# Substitutions in an antibody Fv against a Streptomyces acyl carrier protein

The target was an acyl carrier protein from Streptomyces: MSIPPEYLPDSIDQVDPAAVLAMVSEVLGIDVPVDGTFIGHGGDSFNAVVLIFRIHEAWGVEMDLLTVLNSTPNGIIQALNAALAEIQR

The starting Fv, with its heavy (HC) and light (LC) chains each numbered sequentially: VH: EVQLVESGGALVQPGRSLRLSCAASGFTFNYDSTHWVRQAPGKGLEWVSGITGLSGRTGYADSVKGRFTISRDNAKNSLYLQVNSLRAEDTALYYCVKVTVGYDSSSRELIVKTYWGQGTLVTVSS VL: DIVMTQFPLSLPVTPGEPASISCRSSQSLEKLAGFNLLDWYLQKPGQSPQLLIYLASIRASGVPDRFSGSGSGTDFTLKISRVEAEDVGVYYCMQSVGPRTFGQGTRLEIK

Predicted structure:
């Protein structure tokens, strides 16, 4: 008999936007809006690498470096949602 | 500081079930992935299962798929492993493991740490 | 699953001499912006494993600089420039590209 996954979230096809914004803001050291690119907010490739690793630990999604650098926080949210929707378990 | 304490290991007959628990203190699980790794007596390390921090995506070693279920309760800082249909080859010390990815902005270093508990022993014997 | 193969499996070493342990993966370990997701662990007698090297070449906190890691793709090496008595134990490589898998372990002993 297995224990039901009562401690897991329901099937996720959307991330919490607030969690993504908080993670990006923590990496950049500022409160970021959903607009403006990662580079435009002062992010560099090293900041982007940190974010890539944290996203992988949190959601199991592999983000591309150039995609992160050139995306807005909203764009990152959309990319995560797309990746989660495509994952076939 | 940061501590992981496993519990629930026991001596059981084949075909029985156990629920292993891991309680964390000194930190919250948050977005970090957490894992179970086992070591049979006199043998090497074998990853058993893992779960992502926010999406709850799970993974399992082929040897335990369909029999073991990992779960996590972030509010209780606890990781669980339901181990069903136990076999003699499941006999092992079961470790709880947390992977932390940090960043030191002044040195610009990516910092990876792993935290391991002491393990809880499961013995499956007829 | 990605198969991790270590060699040698037994490594007797004279104190003060170098040691080298190899790890080979059945698939490339490059992922997450081109990093090699290969870690090295040491399990000293009677202890839980401890992380030595992550991302193939980065020393974990508190690990002496006599330990170094190198390699990429499918071939990786852990080196100890001068073995000390406290280095005795079993060394494991591990990949985290897919479901995690460990090498068989290399037992380092003082001869």
């Amino acid at each position: 008999m297995s224990i039901p996954p009562e401690y897991l979230p329901d099937s996720i096809d959307q991330v919490d936007p607030a969690a993504v914004l908080a993670m990006v803001s923590e990496v950049l050291g500022i409160d970021v809006p959903v607009d403006g690119t990662f580079i435009g907010h002062g992010g560099d490739s090293f900041n982007a690498v940190v974010l890539i690793f944290r996203i992988h630990e949190a959601w199991g999604v592999e983000m591309d470096l150039l995609t992160v650098l050139n995306s807005t926080p909203n764009g990152i949210i959309q990319a995560l949602n797309a990746a989660l929707a495509e994952i076939q378990r | 500081e940061v501590q992981l304490v496993e519990s629930g290991g026991a001596l059981v007959q084949p075909g029985r079930s156990l629920r292993l628990s891991c309680a964390a203190s000194g930190f919250t699980f948050n977005y970090d992935s957490t894992h179970w790794v086992r070591q049979a007596p006199g043998k090497g390390l074998e990853w058993v299962s893992g779960i992502t921090g926010l999406s709850g995506r799970t993974g399992y070693a082929d040897s335990v798929k369909g029999r073991f279920t990992i779960s996590r309760d972030n509010a209780k800082n606890s990781l669980y492993l339901q181990v069903n249909s136990l076999r003699a080859e499941d006999t092992a010390l079961y470790y709880c493991v947390k992977v932390t990815v940090g960043y030191d902005s002044s040195s610009r270093e990516l910092i990876v740490k792993t935290y391991w508990g002491q393990g809880t022993l499961v013995t499956v014997s007829s | 699953d990605i198969v991790m193969t270590q060699f040698p499996l037994s490594l007797p070493v004279t104190p003060g001499e170098p040691a080298s342990i190899s790890c080979r993966s059945s698939q490339s370990l490059e992922k997450l912006a081109g990093f090699n997701l290969l870690d090295w662990y040491l399990q000293k007698p009677g202890q839980s494993p401890q992380l030595l090297i992550y991302l193939a070449s980065i020393r974990a906190s508190g690990v002496p600089d006599r330990f170094s890691g190198s390699g990429s793709g499918t071939d990786f090496t852990l080196k100890i420039s001068r073995v000390e008595a406290e280095d005795v134990g079993v060394y494991y490589c591990m990949q985290s590209v897919g479901p995690r898998t460990f090498g068989q372990g290399t037992r380092l002993e003082i001869k």

All structures were modeled, and all binding outcomes are predictions drawn from those models, not measurements.

## CDR-H2 and the neighboring loops

Trial 1 combined HC Ser55→Ala, Gly56→Glu, Val101→Met and Glu109→Gln. Predicted binding seemed far weaker than for the reference, the best design so far, which here was the starting Fv. HC Ser55 had hydrogen-bonded to the backbone of target Ala58 and Trp59 and packed against the tryptophan, whereas alanine only grazed Ala58. This loss probably outweighed the new contact between HC Met101 and target Glu57, although no substitution was tested alone.

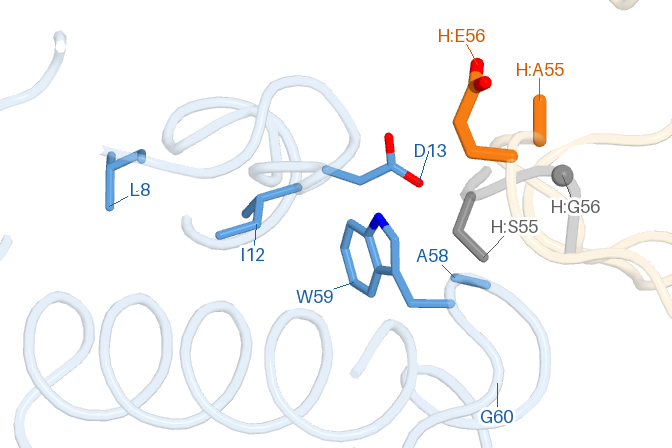
HC Ser55→Ala and Gly56→Glu near target Ala58, Trp59 and Gly60, with old side chains gray, new ones orange and target residues blue. Throughout, dashed lines are the polar contacts of just the one model drawn; the description keeps to bonds found in a majority of the models.

Trial 2 introduced HC Tyr103→Phe and Leu110→Phe with LC Ala33→Pro and Leu55→Pro. The modeled result was a loss of binding relative to the reference. Both phenylalanines kept their predecessors' hydrophobic partners, but LC Pro55 gave up the leucine's contact with target Phe53. The pose shifted, and backbone hydrogen bonds to target Glu57 and Ala58 disappeared. The prolines, which restrict backbone geometry, may have reshaped the LC loops.

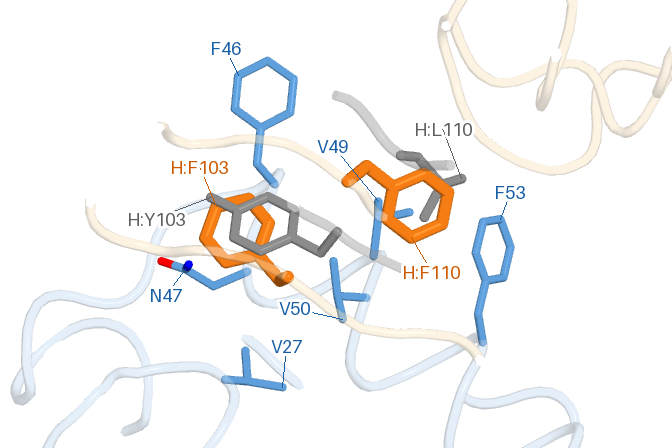
HC Tyr103→Phe and Leu110→Phe beside target Phe46, Val50 and Phe53.

Trial 3 made HC Thr34→Met, Arg57→Lys and Lys113→Ser, plus LC Glu30→Ile. The set amounted to a predicted upgrade in binding and became the reference. HC Lys57 preserved the arginine's hydrogen bond to the backbone of target Gly60 but not, in this model, its packing on Ile87. The other three positions had no steady target contact before or after, so the contacts left the gain unexplained.

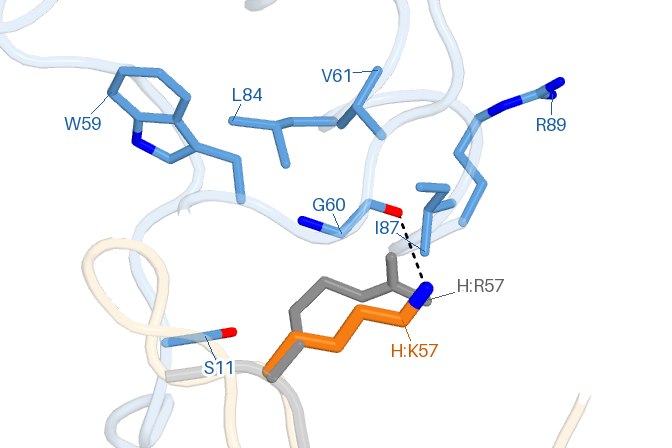
HC Arg57→Lys near target Trp59, Gly60 and Ile87.

## CDR-H1 and the adjoining heavy-chain surface

Trial 4 combined HC Tyr31→Asp, Thr52→Glu, Leu54→Gln and Gly56→Tyr. Computed binding strength fell far below that of the reference. HC Tyr31 had packed on target Met23 and Arg54, while HC Thr52 and Leu54 had rested against target Trp59. The variant docked differently, with HC Glu52 hydrogen-bonded to target Ser45 but close to the like-charged Asp44. Placing charged and polar groups at these packing positions probably undermined the original pose.

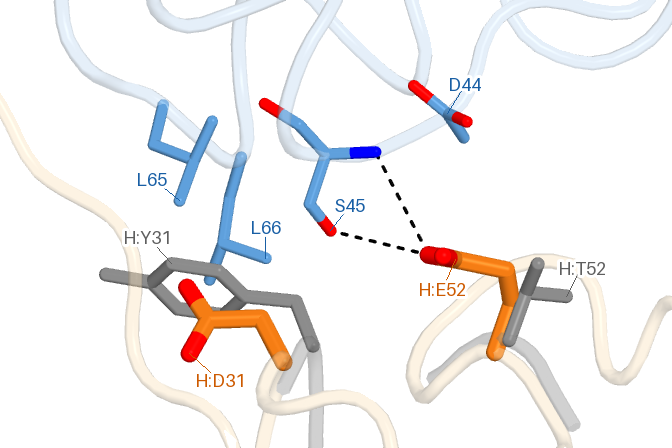
HC Tyr31→Asp and Thr52→Glu near target Asp44, Ser45 and Leu66, with the old binder superimposed on the new pose.

Trial 5 tested HC Tyr31→Lys, Gly56→Val and Tyr103→Arg. The prediction was a loss in binding against the reference. HC Lys31 only brushed the target, and HC Arg103 kept a hydrogen bond to the backbone of target Val27 but lost the ring's packing on Phe46. HC Val56 reached target Leu84, yet neighboring HC Ser55 lost its hydrogen bonds. One new hydrophobic contact apparently could not offset these losses.

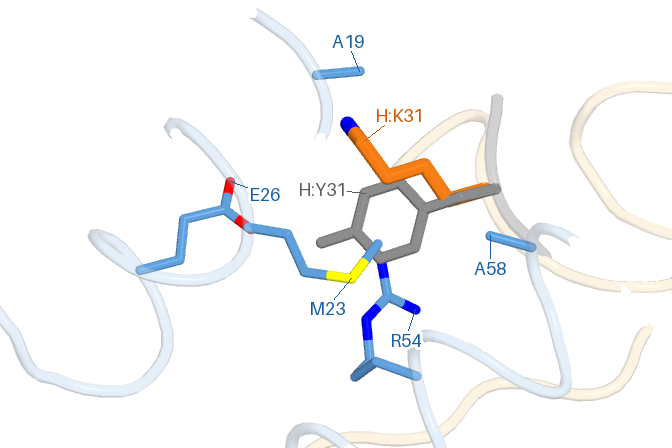
HC Tyr31→Lys near target Met23, Arg54 and Ala58.

Trial 6 brought together HC Tyr31→Asn, Leu54→Phe, Val101→Tyr and Tyr103→Ile. These counted as a large downgrade in predicted binding. The pose shifted: HC Phe54 lay on target Ala19 and Ala22 instead of Ala58 and Trp59, and HC Ile103 held target Val50 but not Phe46. Target Glu57 lost its hydrogen bonds to HC Ser33 and Gly53. Its new partners, including a salt bridge from LC Arg100, seemed a poor exchange.

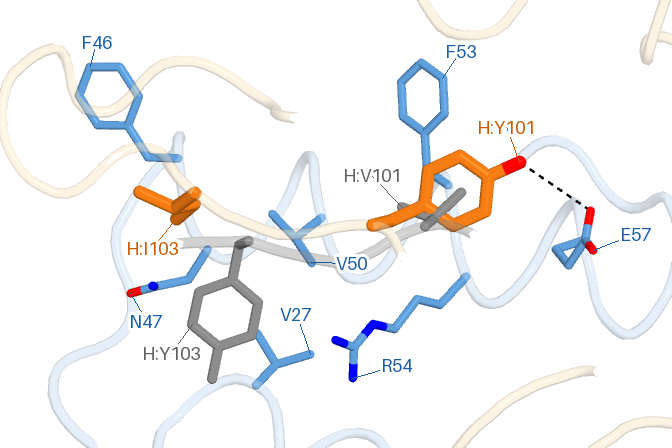
HC Val101→Tyr and Tyr103→Ile beside target Phe46, Val50, Phe53 and Arg54.

Trial 7 made HC Tyr31→Phe, Gly53→Gln and Tyr103→Phe. Modeled binding appeared much weaker than for the reference. HC Phe103 still packed on target Phe46 and Val50, but the backbone hydrogen bonds from HC Gly53 to target Glu57 and Ala58 vanished, as did those from HC positions 31 and 55 to target Ala58. Glycine allows backbones to approach closely, and glutamine may have been too bulky here.

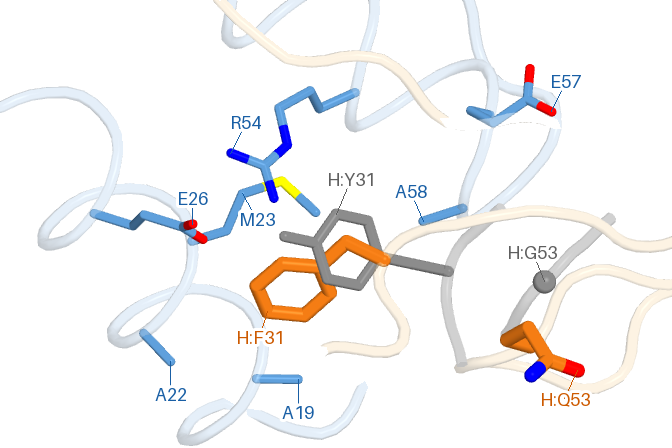
HC Tyr31→Phe and Gly53→Gln near target Met23, Glu57 and Ala58.

Trial 8 examined HC Tyr31→Pro alone. Predicted binding was roughly at parity with the reference, which was retained. Proline kept the packing on target Met23 but lost the contact with Arg54 and the backbone bond to Ala58, and a few contacts elsewhere lapsed. The tyrosine thus seemed dispensable, and its replacement could not be assumed to explain the preceding four outcomes.

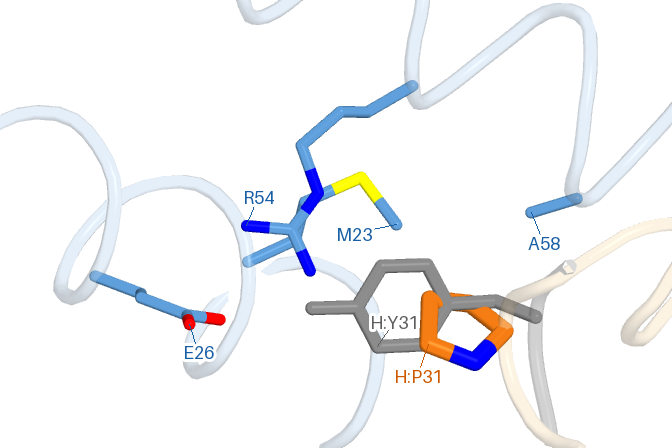
HC Tyr31→Pro near target Met23, Arg54 and Ala58.

Trial 9 isolated HC Gly53→Ala. This was a downgrade in computed binding. Both backbone hydrogen bonds to target Glu57 and Ala58 survived, and only the packing of HC Val99 on target Glu57 was lost. The contacts explained little, but together with trial 7 the result suggested that even a methyl group fitted this turn poorly.

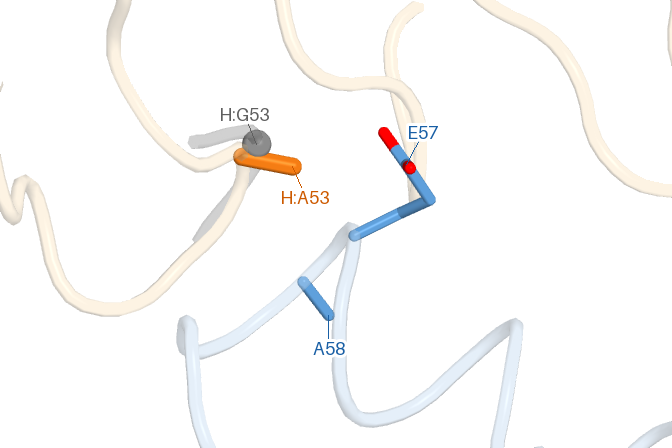
HC Gly53→Ala beside target Glu57 and Ala58.

Trial 10 combined HC Tyr31→Arg, Ser55→Asp, Lys57→Arg and Val101→Thr. Binding was predicted to be far weaker than for the reference. HC Arg31 formed a salt bridge with target Glu26 but also approached the positive Arg54. HC Asp55 and Arg57 lacked the hydrogen bonds to the backbone of target Trp59 and Gly60, and HC Thr101 traded contact with target Arg54 for hydrogen bonds to Glu57. Repulsion and lost backbone bonds plausibly outweighed the new polar contacts.

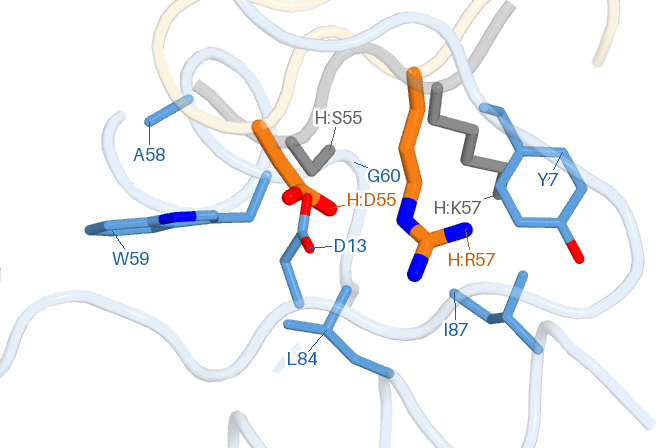
HC Ser55→Asp and Lys57→Arg near target Trp59, Gly60 and Ile87.

## CDR-L1 and the CDR-H2 turn

Trial 11 tested LC Leu32→Pro alone. The model returned a large loss of binding relative to the reference. The leucine had packed against target Ile52, Phe53, His56 and Glu62, with a backbone hydrogen bond to Glu62, which proline only skimmed. Proline has a shorter reach and no amide hydrogen, so it probably failed in both roles.

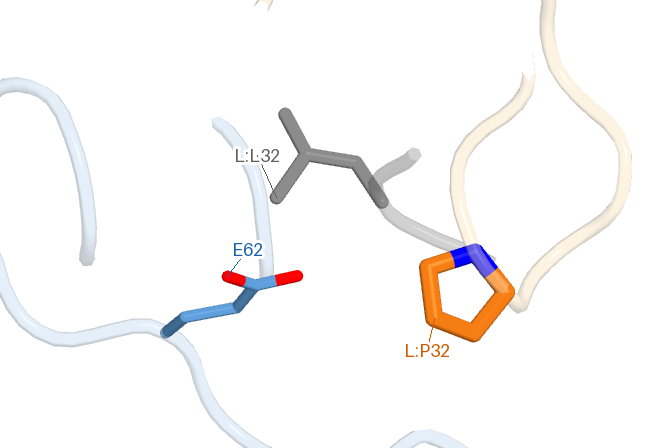
LC Leu32→Pro near target Glu62, with the old binder superimposed on the new pose.

Trial 12 introduced HC Ser55→Pro, Lys57→His and Glu109→Met. Together they were a severe downgrade in predicted binding. The complex could not be modeled with confidence, so no new contacts could be assigned. HC Ser55 and Lys57 had bonded to the backbone of target Ala58 through Gly60. Proline, lacking both a hydroxyl and an amide hydrogen, may have disrupted that arrangement.

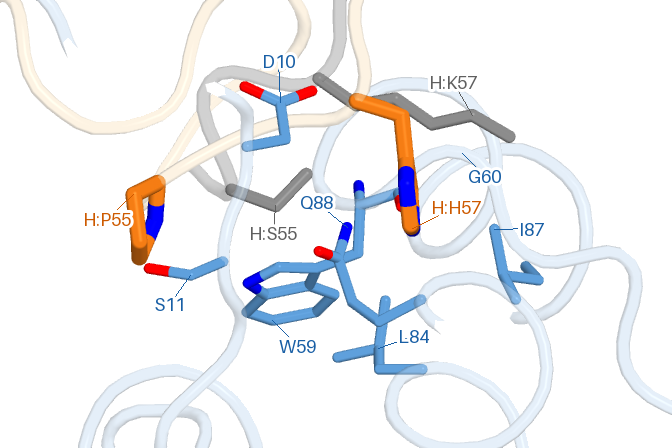
HC Ser55→Pro and Lys57→His near target Trp59, Gly60 and Ile87, in an uncertain pose.

## The CDR-H3 loop

Trial 13 made the single substitution HC Val112→Ile. Computed binding seemed stronger than for the reference, and the variant replaced it. Valine had made no steady target contact, whereas isoleucine packed on target Phe53. One extra carbon apparently let it join the hydrophobic side chains already surrounding that ring.

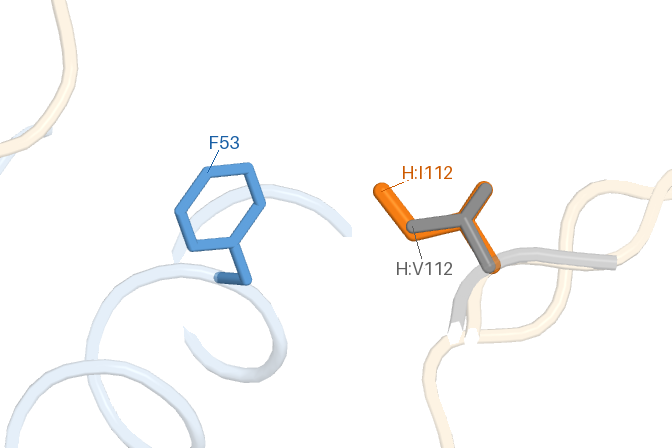
HC Val112→Ile beside target Phe53.

Trial 14 examined HC Glu109→Lys. The prediction was approximate parity with the reference, and the substitution was not kept. Glutamate had only grazed target Phe46, and lysine made no steady contact. Although HC Tyr31 gained a hydrogen bond to target Glu26, reversing a charge at this peripheral position seemed to matter little.

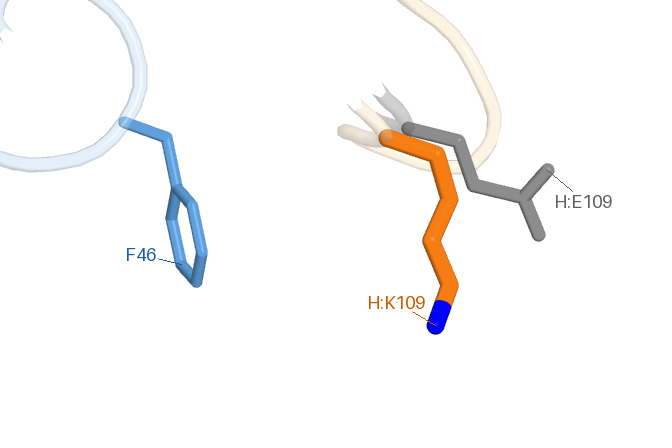
HC Glu109→Lys near target Phe46.

Trial 15 combined HC Phe29→Ser, Tyr103→Phe and Glu109→Lys. The set was an upgrade in predicted binding and became the reference. HC Phe103 gave up the tyrosine's hydrogen bond to the backbone of target Glu26 but added Val27 to its packing on Phe46, Val50 and Arg54. HC Ser29 lost a faint contact with target Glu26, and HC Lys109 merely brushed target Phe46. Better hydrophobic packing may have helped, but Tyr103→Phe was never isolated and had also appeared in the weaker variants of trials 2 and 7.

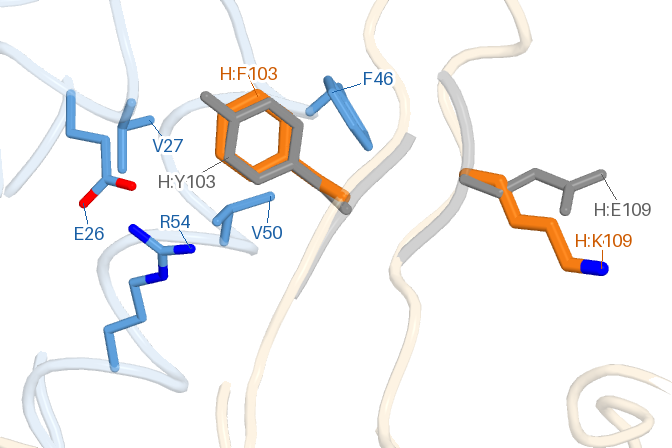
HC Tyr103→Phe and Glu109→Lys near target Val27, Phe46, Val50 and Arg54.

## The interface as a whole

The best design carried the substitutions of trials 3, 13 and 15. Its interface was modeled with confidence, and it was predicted to bind far better than the starting Fv.

Its sequence was: VH: EVQLVESGGALVQPGRSLRLSCAASGFTSNYDSMHWVRQAPGKGLEWVSGITGLSGKTGYADSVKGRFTISRDNAKNSLYLQVNSLRAEDTALYYCVKVTVGFDSSSRKLIISTYWGQGTLVTVSS VL: DIVMTQFPLSLPVTPGEPASISCRSSQSLIKLAGFNLLDWYLQKPGQSPQLLIYLASIRASGVPDRFSGSGSGTDFTLKISRVEAEDVGVYYCMQSVGPRTFGQGTRLEIK

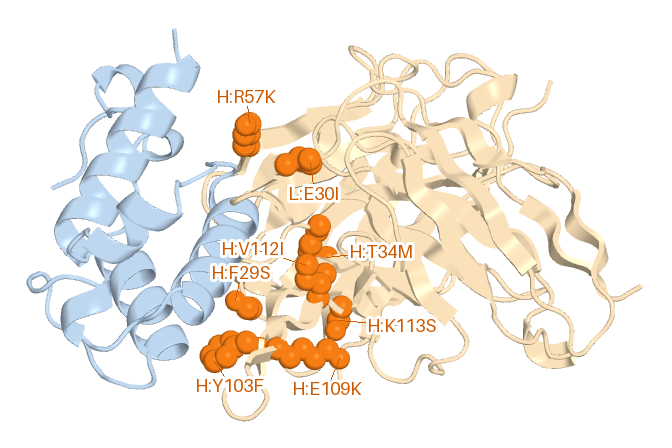
The final complex, with the target pale blue, the binder pale orange and side chains that differ from the start shown as orange spheres.

The predictions favored hydrophobic side chains around target Phe53: HC Val101, Leu110 and Ile112, and LC Leu32, Phe35, Leu37 and Leu55. Of these, LC Leu32 and HC Ile112 had the support of single substitutions. An aromatic ring at HC 103 suited target Phe46 and Val50, beside a salt bridge from HC Arg108 to target Asp44.

Along target Glu57 to Gly60, the models favored hydrogen bonding, largely to the backbone, with serines at HC 33 and 55, glycine at HC 53, leucine at HC 54 and a long basic side chain at HC 57. HC 31 tolerated proline, and HC 109 either charge. The changes to avoid were a side chain at HC 53, proline at LC 32 and, on the evidence of combined substitutions only, replacing HC Ser55 or placing a charge near a like charge on the target.